Interface replacements in a nanobody against a DUF302 protein

The target is a DUF302 domain-containing protein from Bacteroidota, possibly a single domain of it. The site is a largely helical surface of acidic, small and hydrophobic side chains, bordered by a short stretch of strand.

Target sequence: MKINVIIAGIILFTSSITTAQTQVMEKPVVMLEDQSRYGFDETISQLSAIIVERGWKITTTHDLQGTMKKNGKEVLPVSVIELCNPNHAYQILSKDEFRNVSPMLPCRISVYEKSDGITYLSRMNAPAFAGMIGGEAGITMVRAFNETEEMLGGVIRK

Starting nanobody (VHH) sequence: QLQLVESGGGLVQPGGSLRLSCEASGSISGIYATAWYRQAPGKQRELVAWIFRSGSTKYADSVKGRFTISRDNAKNTVYLQMNSLRPEDTAIYYCAALAKDDGVIGLHWGKGTPVTVSS

In silico complex, binder last:
Amino acid sequence: MKINVIIAGIILFTSSITTAQTQVMEKPVVMLEDQSRYGFDETISQLSAIIVERGWKITTTHDLQGTMKKNGKEVLPVSVIELCNPNHAYQILSKDEFRNVSPMLPCRISVYEKSDGITYLSRMNAPAFAGMIGGEAGITMVRAFNETEEMLGGVIRK
Amino acid sequence: QLQLVESGGGLVQPGGSLRLSCEASGSISGIYATAWYRQAPGKQRELVAWIFRSGSTKYADSVKGRFTISRDNAKNTVYLQMNSLRPEDTAIYYCAALAKDDGVIGLHWGKGTPVTVSS
Repeated sequence: MKINVIIAGIILFTSSITTAQTQVMEKPVVMLEDQSRYGFDETISQLSAIIVERGWKITTTHDLQGTMKKNGKEVLPVSVIELCNPNHAYQILSKDEFRNVSPMLPCRISVYEKSDGITYLSRMNAPAFAGMIGGEAGITMVRAFNETEEMLGGVIRK
Repeated sequence: QLQLVESGGGLVQPGGSLRLSCEASGSISGIYATAWYRQAPGKQRELVAWIFRSGSTKYADSVKGRFTISRDNAKNTVYLQMNSLRPEDTAIYYCAALAKDDGVIGLHWGKGTPVTVSS
């Protein structure tokens, strides 16, 4: 439509573009949260089994409730599972230009109970950050995220 | 230190039954789930069944309806009842515990018990 520049249709296209852009504007979420179909302890057990079955390593677990209790503070159950696929980590850590991404490695999934008695899972919205990091590191982050989202499908309430 | 000792393997005819036992000792309070795996000659080790702390169970498709995993908490023992055995069930059967040890969750393995299904 070369006639965009010449015809009154330009006004209609401009209006359509403006309306579509306005309707698409959404604030990106930083953390993704879903309900578990299990209680707190069972969620950790079921998810941990899925992680190891998929060939990923659980490198650390952080009992944050226990840490709070040691500091004289009471909170509901909360743990953070750190998991790693060494092949994905190698793609990032083996190159100097991407080693500054290392604070975002390994992947972390938080499991916690809220006051409603329901257990939830949380993780970073890695695709939102991957675009800002770019390069092979960004691609690797999306790949790792897709794999961990498949694991979460085994515990998330549908 | 967590230790797993399997027993009950042996030679059995096709269509027969066998019951494997896995007794856990040591640091057992950290166990989230116990599994049976098996490894046939020339093949990779494969999952057979899970039993979770809650009592929930999961089975590989190849054994559903024939095998049953169960637990006796008083004896710290997990069982695998294997019915309607077939030659393709021939393997070394391994007990594995999914356990937290020093902040890390991973599989802890027994030494295995051989099962042979043969005429």

All structures and binding outcomes here are computed, and none of the binders has been made or assayed. Residues are numbered sequentially along each chain, not by an antibody scheme. Each variant is compared with the parent sequence, meaning the best design up to that point.

In the starting binder, Tyr32 of CDR1 rests on target Ser45. In CDR2, Trp50 and Phe52 cover the helical surface around target Ala49, while Ser54 and Lys58 supply hydrogen bonds. In CDR3, Leu98 and Leu107 meet target Val52, and Lys100, Gly103 and Ile105 reach the target strand at Thr61.

The first variant combines Y32T and K58Y, replacing the tyrosine on target Ser45 and a lysine that hydrogen-bonds to target Gln46. For predicted binding, the pair is very harmful. The variant cannot be placed reliably, so the loss of an aromatic ring and of a positive charge are only candidate causes.

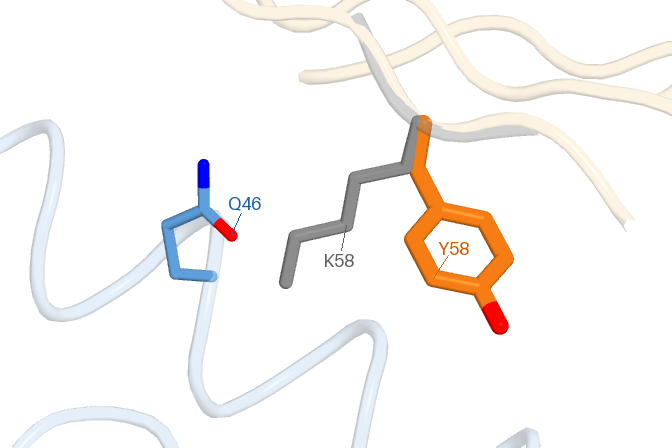
K58Y near target Gln46, with the variant laid onto the parent pose, the old side chain in gray, the new one in orange and the target in blue. Only one of the repeated predictions is pictured each time, with dashes for its possible hydrogen bonds; a bond that most other predictions lack is treated as absent in the text.

W50Y and S54R alter binder Trp50, which lies on target Ala49 and Glu53, and binder Ser54, which hydrogen-bonds to target Glu42. The computed call is worse binding. No dependable complex emerges. Tyrosine may cover the helix less fully, or arginine may be too long for the serine's place.

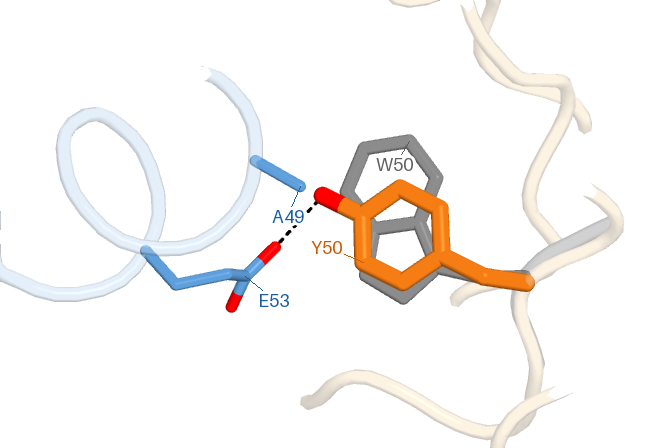
W50Y beside target Ala49 and Glu53.

Y32F removes the hydroxyl from the ring on target Ser45, and W50I replaces the indole over target Ala49 and Glu53. In the parent sequence, these replacements seem strongly unfavorable to modelled binding. The pose is uncertain. Losing the indole is the larger chemical change, though its effect is not isolated.

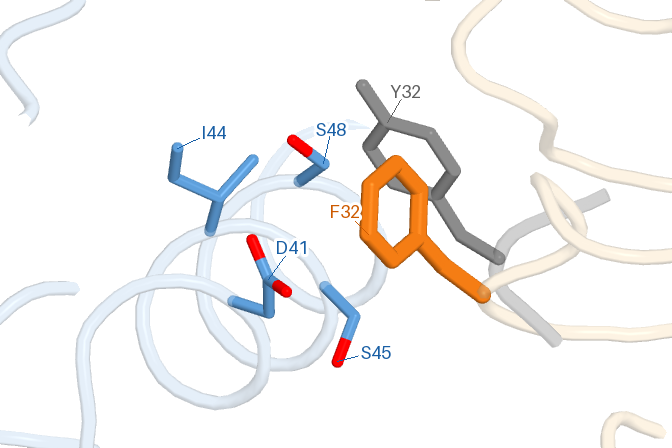
Y32F with target Asp41, Ile44, Ser45 and Ser48.

K58R and K100D replace binder lysines that hydrogen-bond to target Gln46 and Thr61, respectively. Predicted binding after these replacements improves, and both are carried forward. Arg58 forms a salt bridge with target Glu53, whereas Asp100 only grazes Thr61. Arginine's longer reach toward an acidic side chain is a plausible reason, but Asp100 may also contribute.

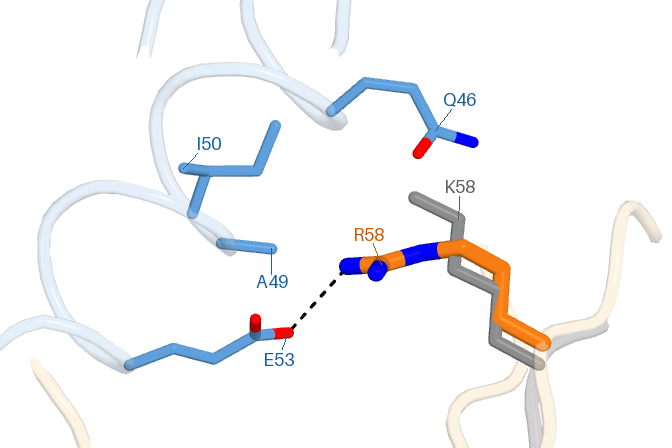
K58R with target Gln46, Ala49, Ile50 and Glu53.

F52H changes the ring lying across target Ser45, Gln46 and Ala49, and G103Q changes a glycine whose backbone hydrogen-bonds to that of target Thr61. The net prediction is much poorer binding. No reliable pose is available. Histidine may be too polar for this surface, or the loop may need glycine's conformational freedom.

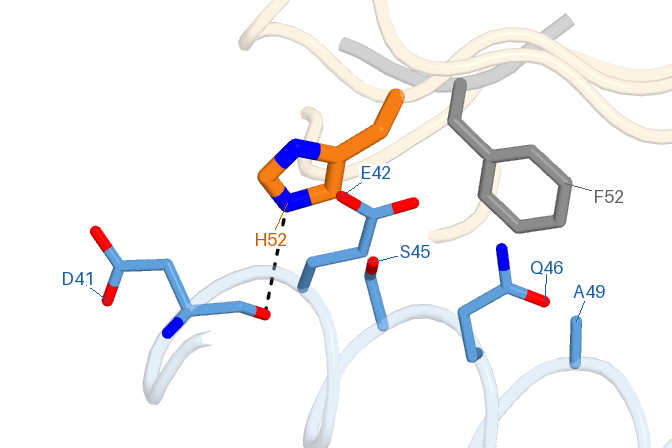
F52H with target Ser45, Gln46, Ala49 and their neighbors.

R58T removes the arginine paired with target Glu53, and L98I reshapes a side chain set against target Ser48, Ala49 and Val52. Following these replacements, the binder is expected to bind far less tightly. Its placement is unresolved. Threonine cannot form the salt bridge, and isoleucine, which branches closer to the backbone, may fit the helix poorly.

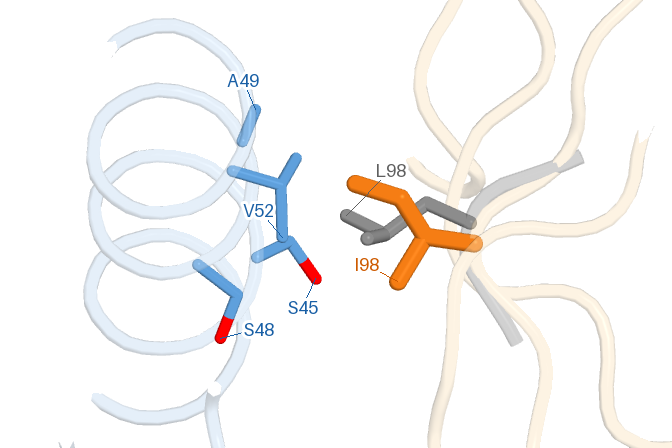
L98I, laid onto the parent pose, with target Ser45, Ser48, Ala49 and Val52.

F52S and S56R replace the phenylalanine on target Ser45, Gln46 and Ala49 and a serine hydrogen-bonded to target Glu42. For binding to the target, the combination is predicted to be harmful. The binder adopts a different pose, with Ser52 brushing target Gly131 and Met132, and Arg56 just reaching Met132. The shift suggests that the phenyl ring helps hold the binder at the helical site.

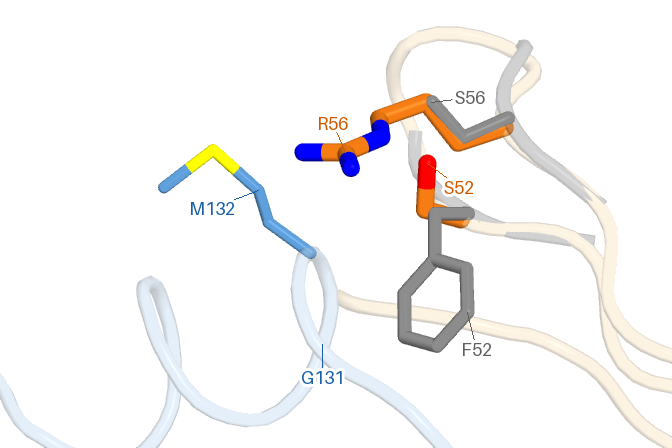
F52S and S56R near target Gly131 and Met132, with the parent laid onto the variant's pose.

Y32I and W50V put branched aliphatic residues in place of the tyrosine, which in this parent contacts target Ile44 and Ser45, and the tryptophan, which covers target Ala49 and hydrogen-bonds to Glu53. The modelled verdict is far worse binding. No trustworthy pose results. Valine offers neither the indole's broad face nor its hydrogen-bond donor, which may explain part of the loss.

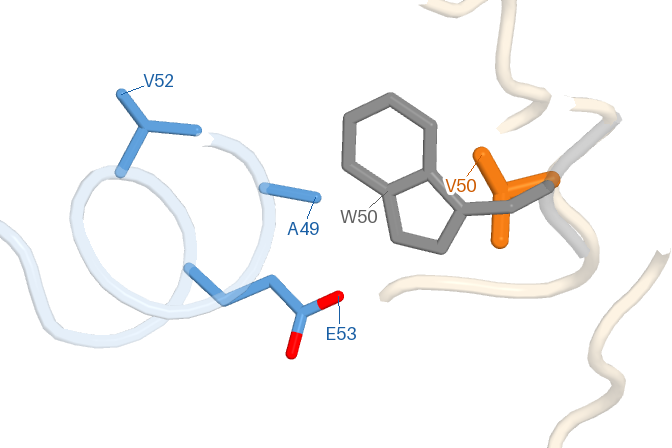
W50V, laid onto the parent pose, with target Ala49, Val52 and Glu53.

Y32L replaces the same tyrosine, and I105E replaces an isoleucine lodged against target Ser48, Ile58 and Thr61. Together they appear highly unfavorable to predicted binding. The new contacts cannot be assigned, but a carboxylate beside hydrophobic Ile58 would probably be costly to shield from water.

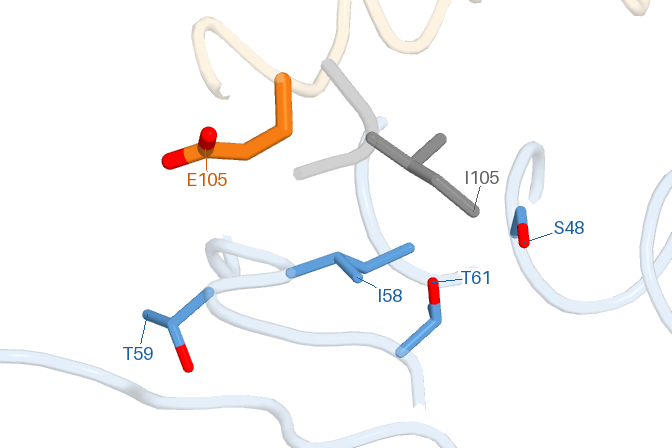
I105E, laid onto the parent pose, with target Ser48, Ile58, Thr59 and Thr61.

G103P and G106A affect the CDR3 glycine bonded to target Thr61 and another with no consistent target contact. Computed binding after this pair deteriorates. Pro103 only skims target Thr59 to Thr61, and Ala106 still has no steady partner. Binder Val104 gains contact with Thr59, while Tyr32 loses target Ile44. Proline lacks an amide hydrogen and restricts the backbone, which probably disturbs pairing with the strand.

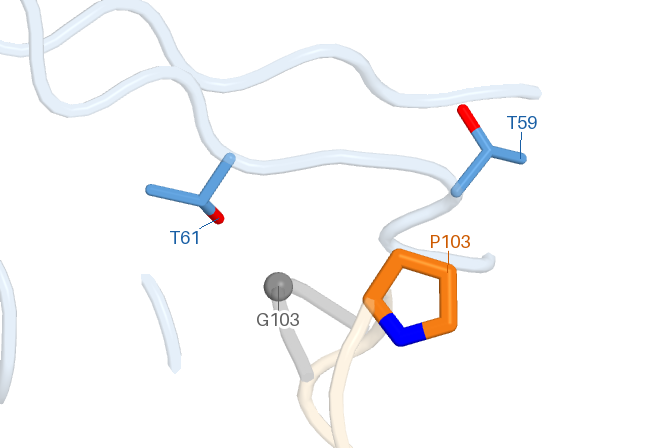
G103P beside target Thr59 and Thr61.

Y32R and I105P replace the tyrosine on target Ile44 and Ser45 and the isoleucine on target Ser48, Ile58 and Thr61. The overall prediction is improved binding, and this variant becomes the parent sequence. Arg32 lies against Ser45 and hydrogen-bonds to it, Pro105 keeps Ser48 and Ile58, and binder Val104 gains target Ile58 and Thr60. These gains may outweigh the loss of binder Trp50's packing against Glu53 and of Gly103's backbone pairing with Thr61.

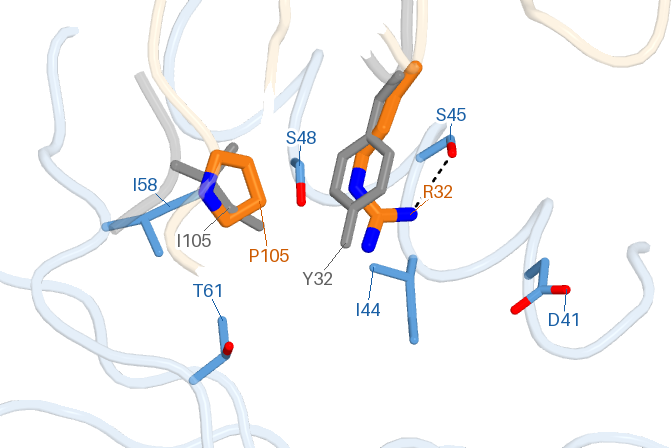
I105P and Y32R with target Asp41, Ile44, Ser45, Ser48, Ile58 and Thr61.

S56R replaces a serine now in marginal contact with target Glu42 and Gln46, and P105I restores isoleucine where proline meets target Ser48 and Ile58. Following these replacements, the binder is expected to bind more tightly, and both are kept. Arg56 lies along target Tyr38 and Glu42 and forms a salt bridge with the latter, while Ile105 keeps the proline's partners. Binder Arg32 gains a salt bridge to target Asp41, and the Trp50 packing and Gly103 pairing return. Binder Leu47 loses contact with target Glu53, and Val104 with Ile58 and Thr60. Both charge pairing and restored backbone bonding may contribute. The earlier variant with S56R lacks Phe52, which may explain its different outcome.

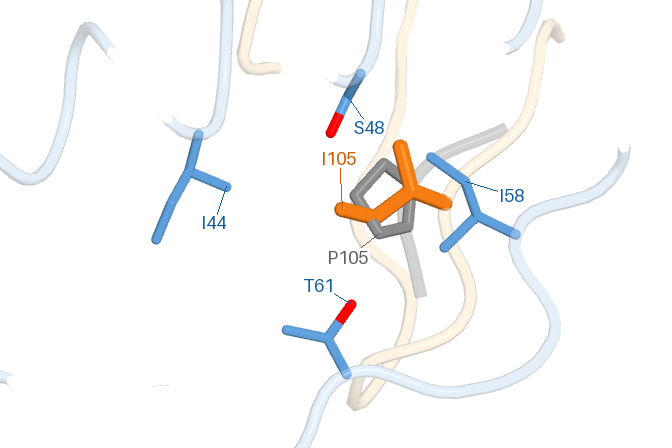
P105I with target Ile44, Ser48, Ile58 and Thr61.

R53Y replaces an arginine salt-bridged to target Asp41, and L98I alters the leucine on target Ser48, Ala49 and Val52. For modelled binding, the pair is severely harmful. No pose is well defined. Like the other variant containing L98I, this one also removes a salt-bridging arginine, so shape and charge cannot be separated.

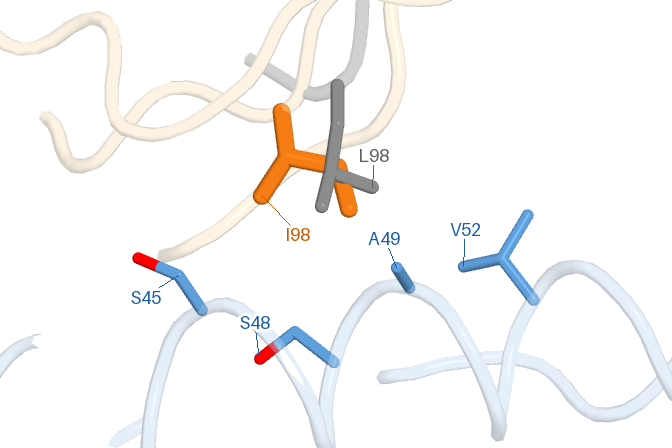
L98I with target Ser45, Ser48, Ala49 and Val52.

W50K and F52Y change the aromatic residues that together span target Ser45, Gln46, Ala49 and Glu53. The predicted call is much worse binding. The complex cannot be modelled with confidence. Lysine could in principle pair with Glu53 but probably cannot replace the indole's surface, and the added hydroxyl at position 52 may crowd the helix.

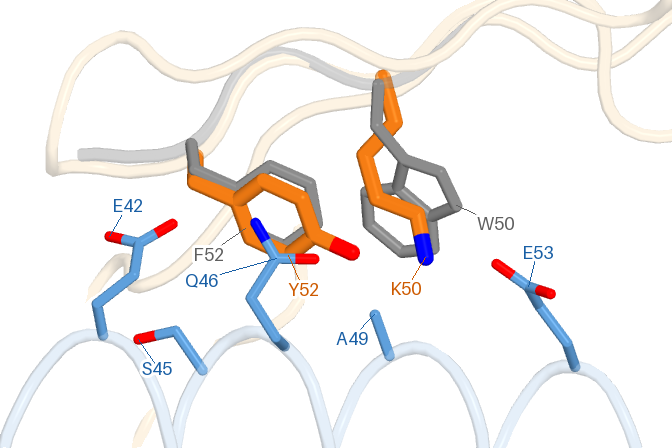
F52Y and W50K, laid onto the parent pose, with target Glu42, Ser45, Gln46, Ala49 and Glu53.

R56W and L107M replace the arginine on target Tyr38 and Glu42 and the leucine on target Val52. Placed in the parent sequence, they seem unfavorable to computed binding. Trp56 and Met107 touch the same residues as their predecessors, but the salt bridge to Glu42 is gone. This suggests that bulk cannot substitute for charge at position 56, although the more flexible methionine may carry its own cost.

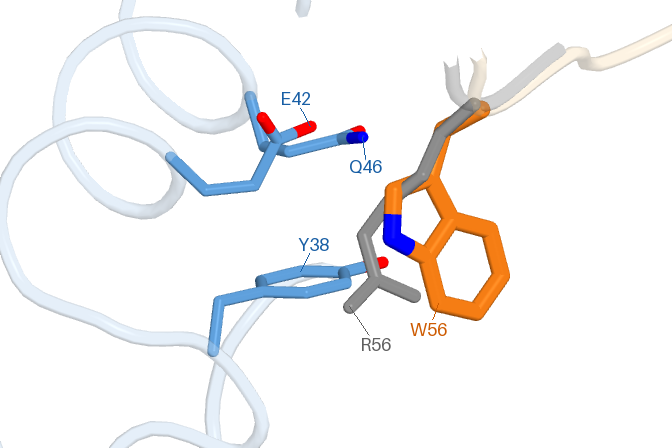
R56W with target Tyr38, Glu42 and Gln46.

W50I and R56H replace the tryptophan on target Ala49 and Glu53 and the arginine paired with target Glu42. Predicted binding after these changes deteriorates sharply. No credible pose is found. Histidine is shorter than arginine and mostly uncharged, which may compound the loss of the indole.

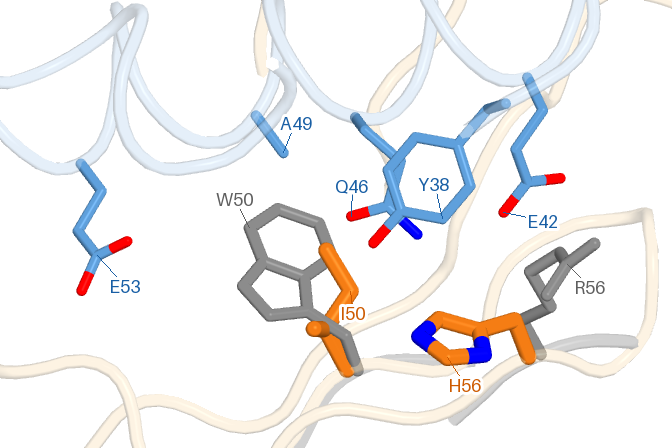
R56H and W50I with target Tyr38, Glu42, Gln46, Ala49 and Glu53.

F52L and S54T alter the ring on target Ser45, Gln46 and Ala49 and the serine bonded to target Glu42. The computed bottom line is far poorer binding. Without a reliable pose, contacts cannot explain the result. The helix may need a flat ring against it, or threonine's extra methyl group may not fit.

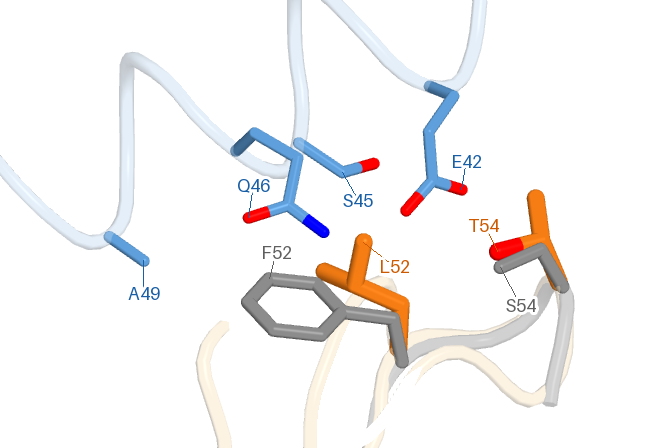
F52L and S54T, laid onto the parent pose, with target Glu42, Ser45, Gln46 and Ala49.

The best design overall is the variant produced by S56R and P105I, which differs from the start by Y32R, S56R, K58R and K100D. It is predicted to bind far better than the starting nanobody, and its interface is modelled with confidence.

Final sequence: QLQLVESGGGLVQPGGSLRLSCEASGSISGIRATAWYRQAPGKQRELVAWIFRSGRTRYADSVKGRFTISRDNAKNTVYLQMNSLRPEDTAIYYCAALADDDGVIGLHWGKGTPVTVSS

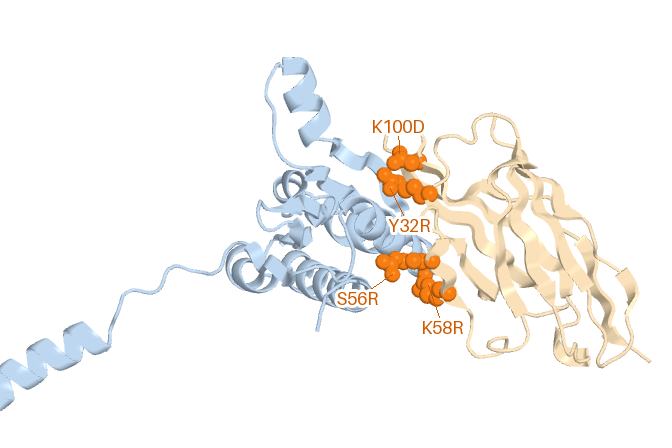
The whole final complex, with the target in pale blue, the binder in pale orange and the side chains that differ from the start as orange spheres.

The predictions favor a binder with an aromatic and aliphatic center, edged by positive charges facing the target's acids. At the center, binder Trp50 and Phe52 cover the helix around target Ala49, Leu98 and Leu107 meet target Val52, and a nonpolar residue at position 105 sits on target Ser48 and Ile58. At the edge, binder Arg32 and Arg53 pair with target Asp41, Arg56 with Glu42 and Arg58 with Glu53. The small binder residues Ser54 and Gly103 add hydrogen bonds to target Glu42 and the Thr61 backbone, respectively.

Because the replacements come in pairs, preferences at single positions remain inferences. With that limit, the predictions argue against replacing Trp50 or Phe52, even with other aromatics, and against removing the salt-bridging arginines or placing an acid at position 105. They also disfavor every variant that alters Ser54, Leu98 or Gly103, including those with apparently conservative replacements.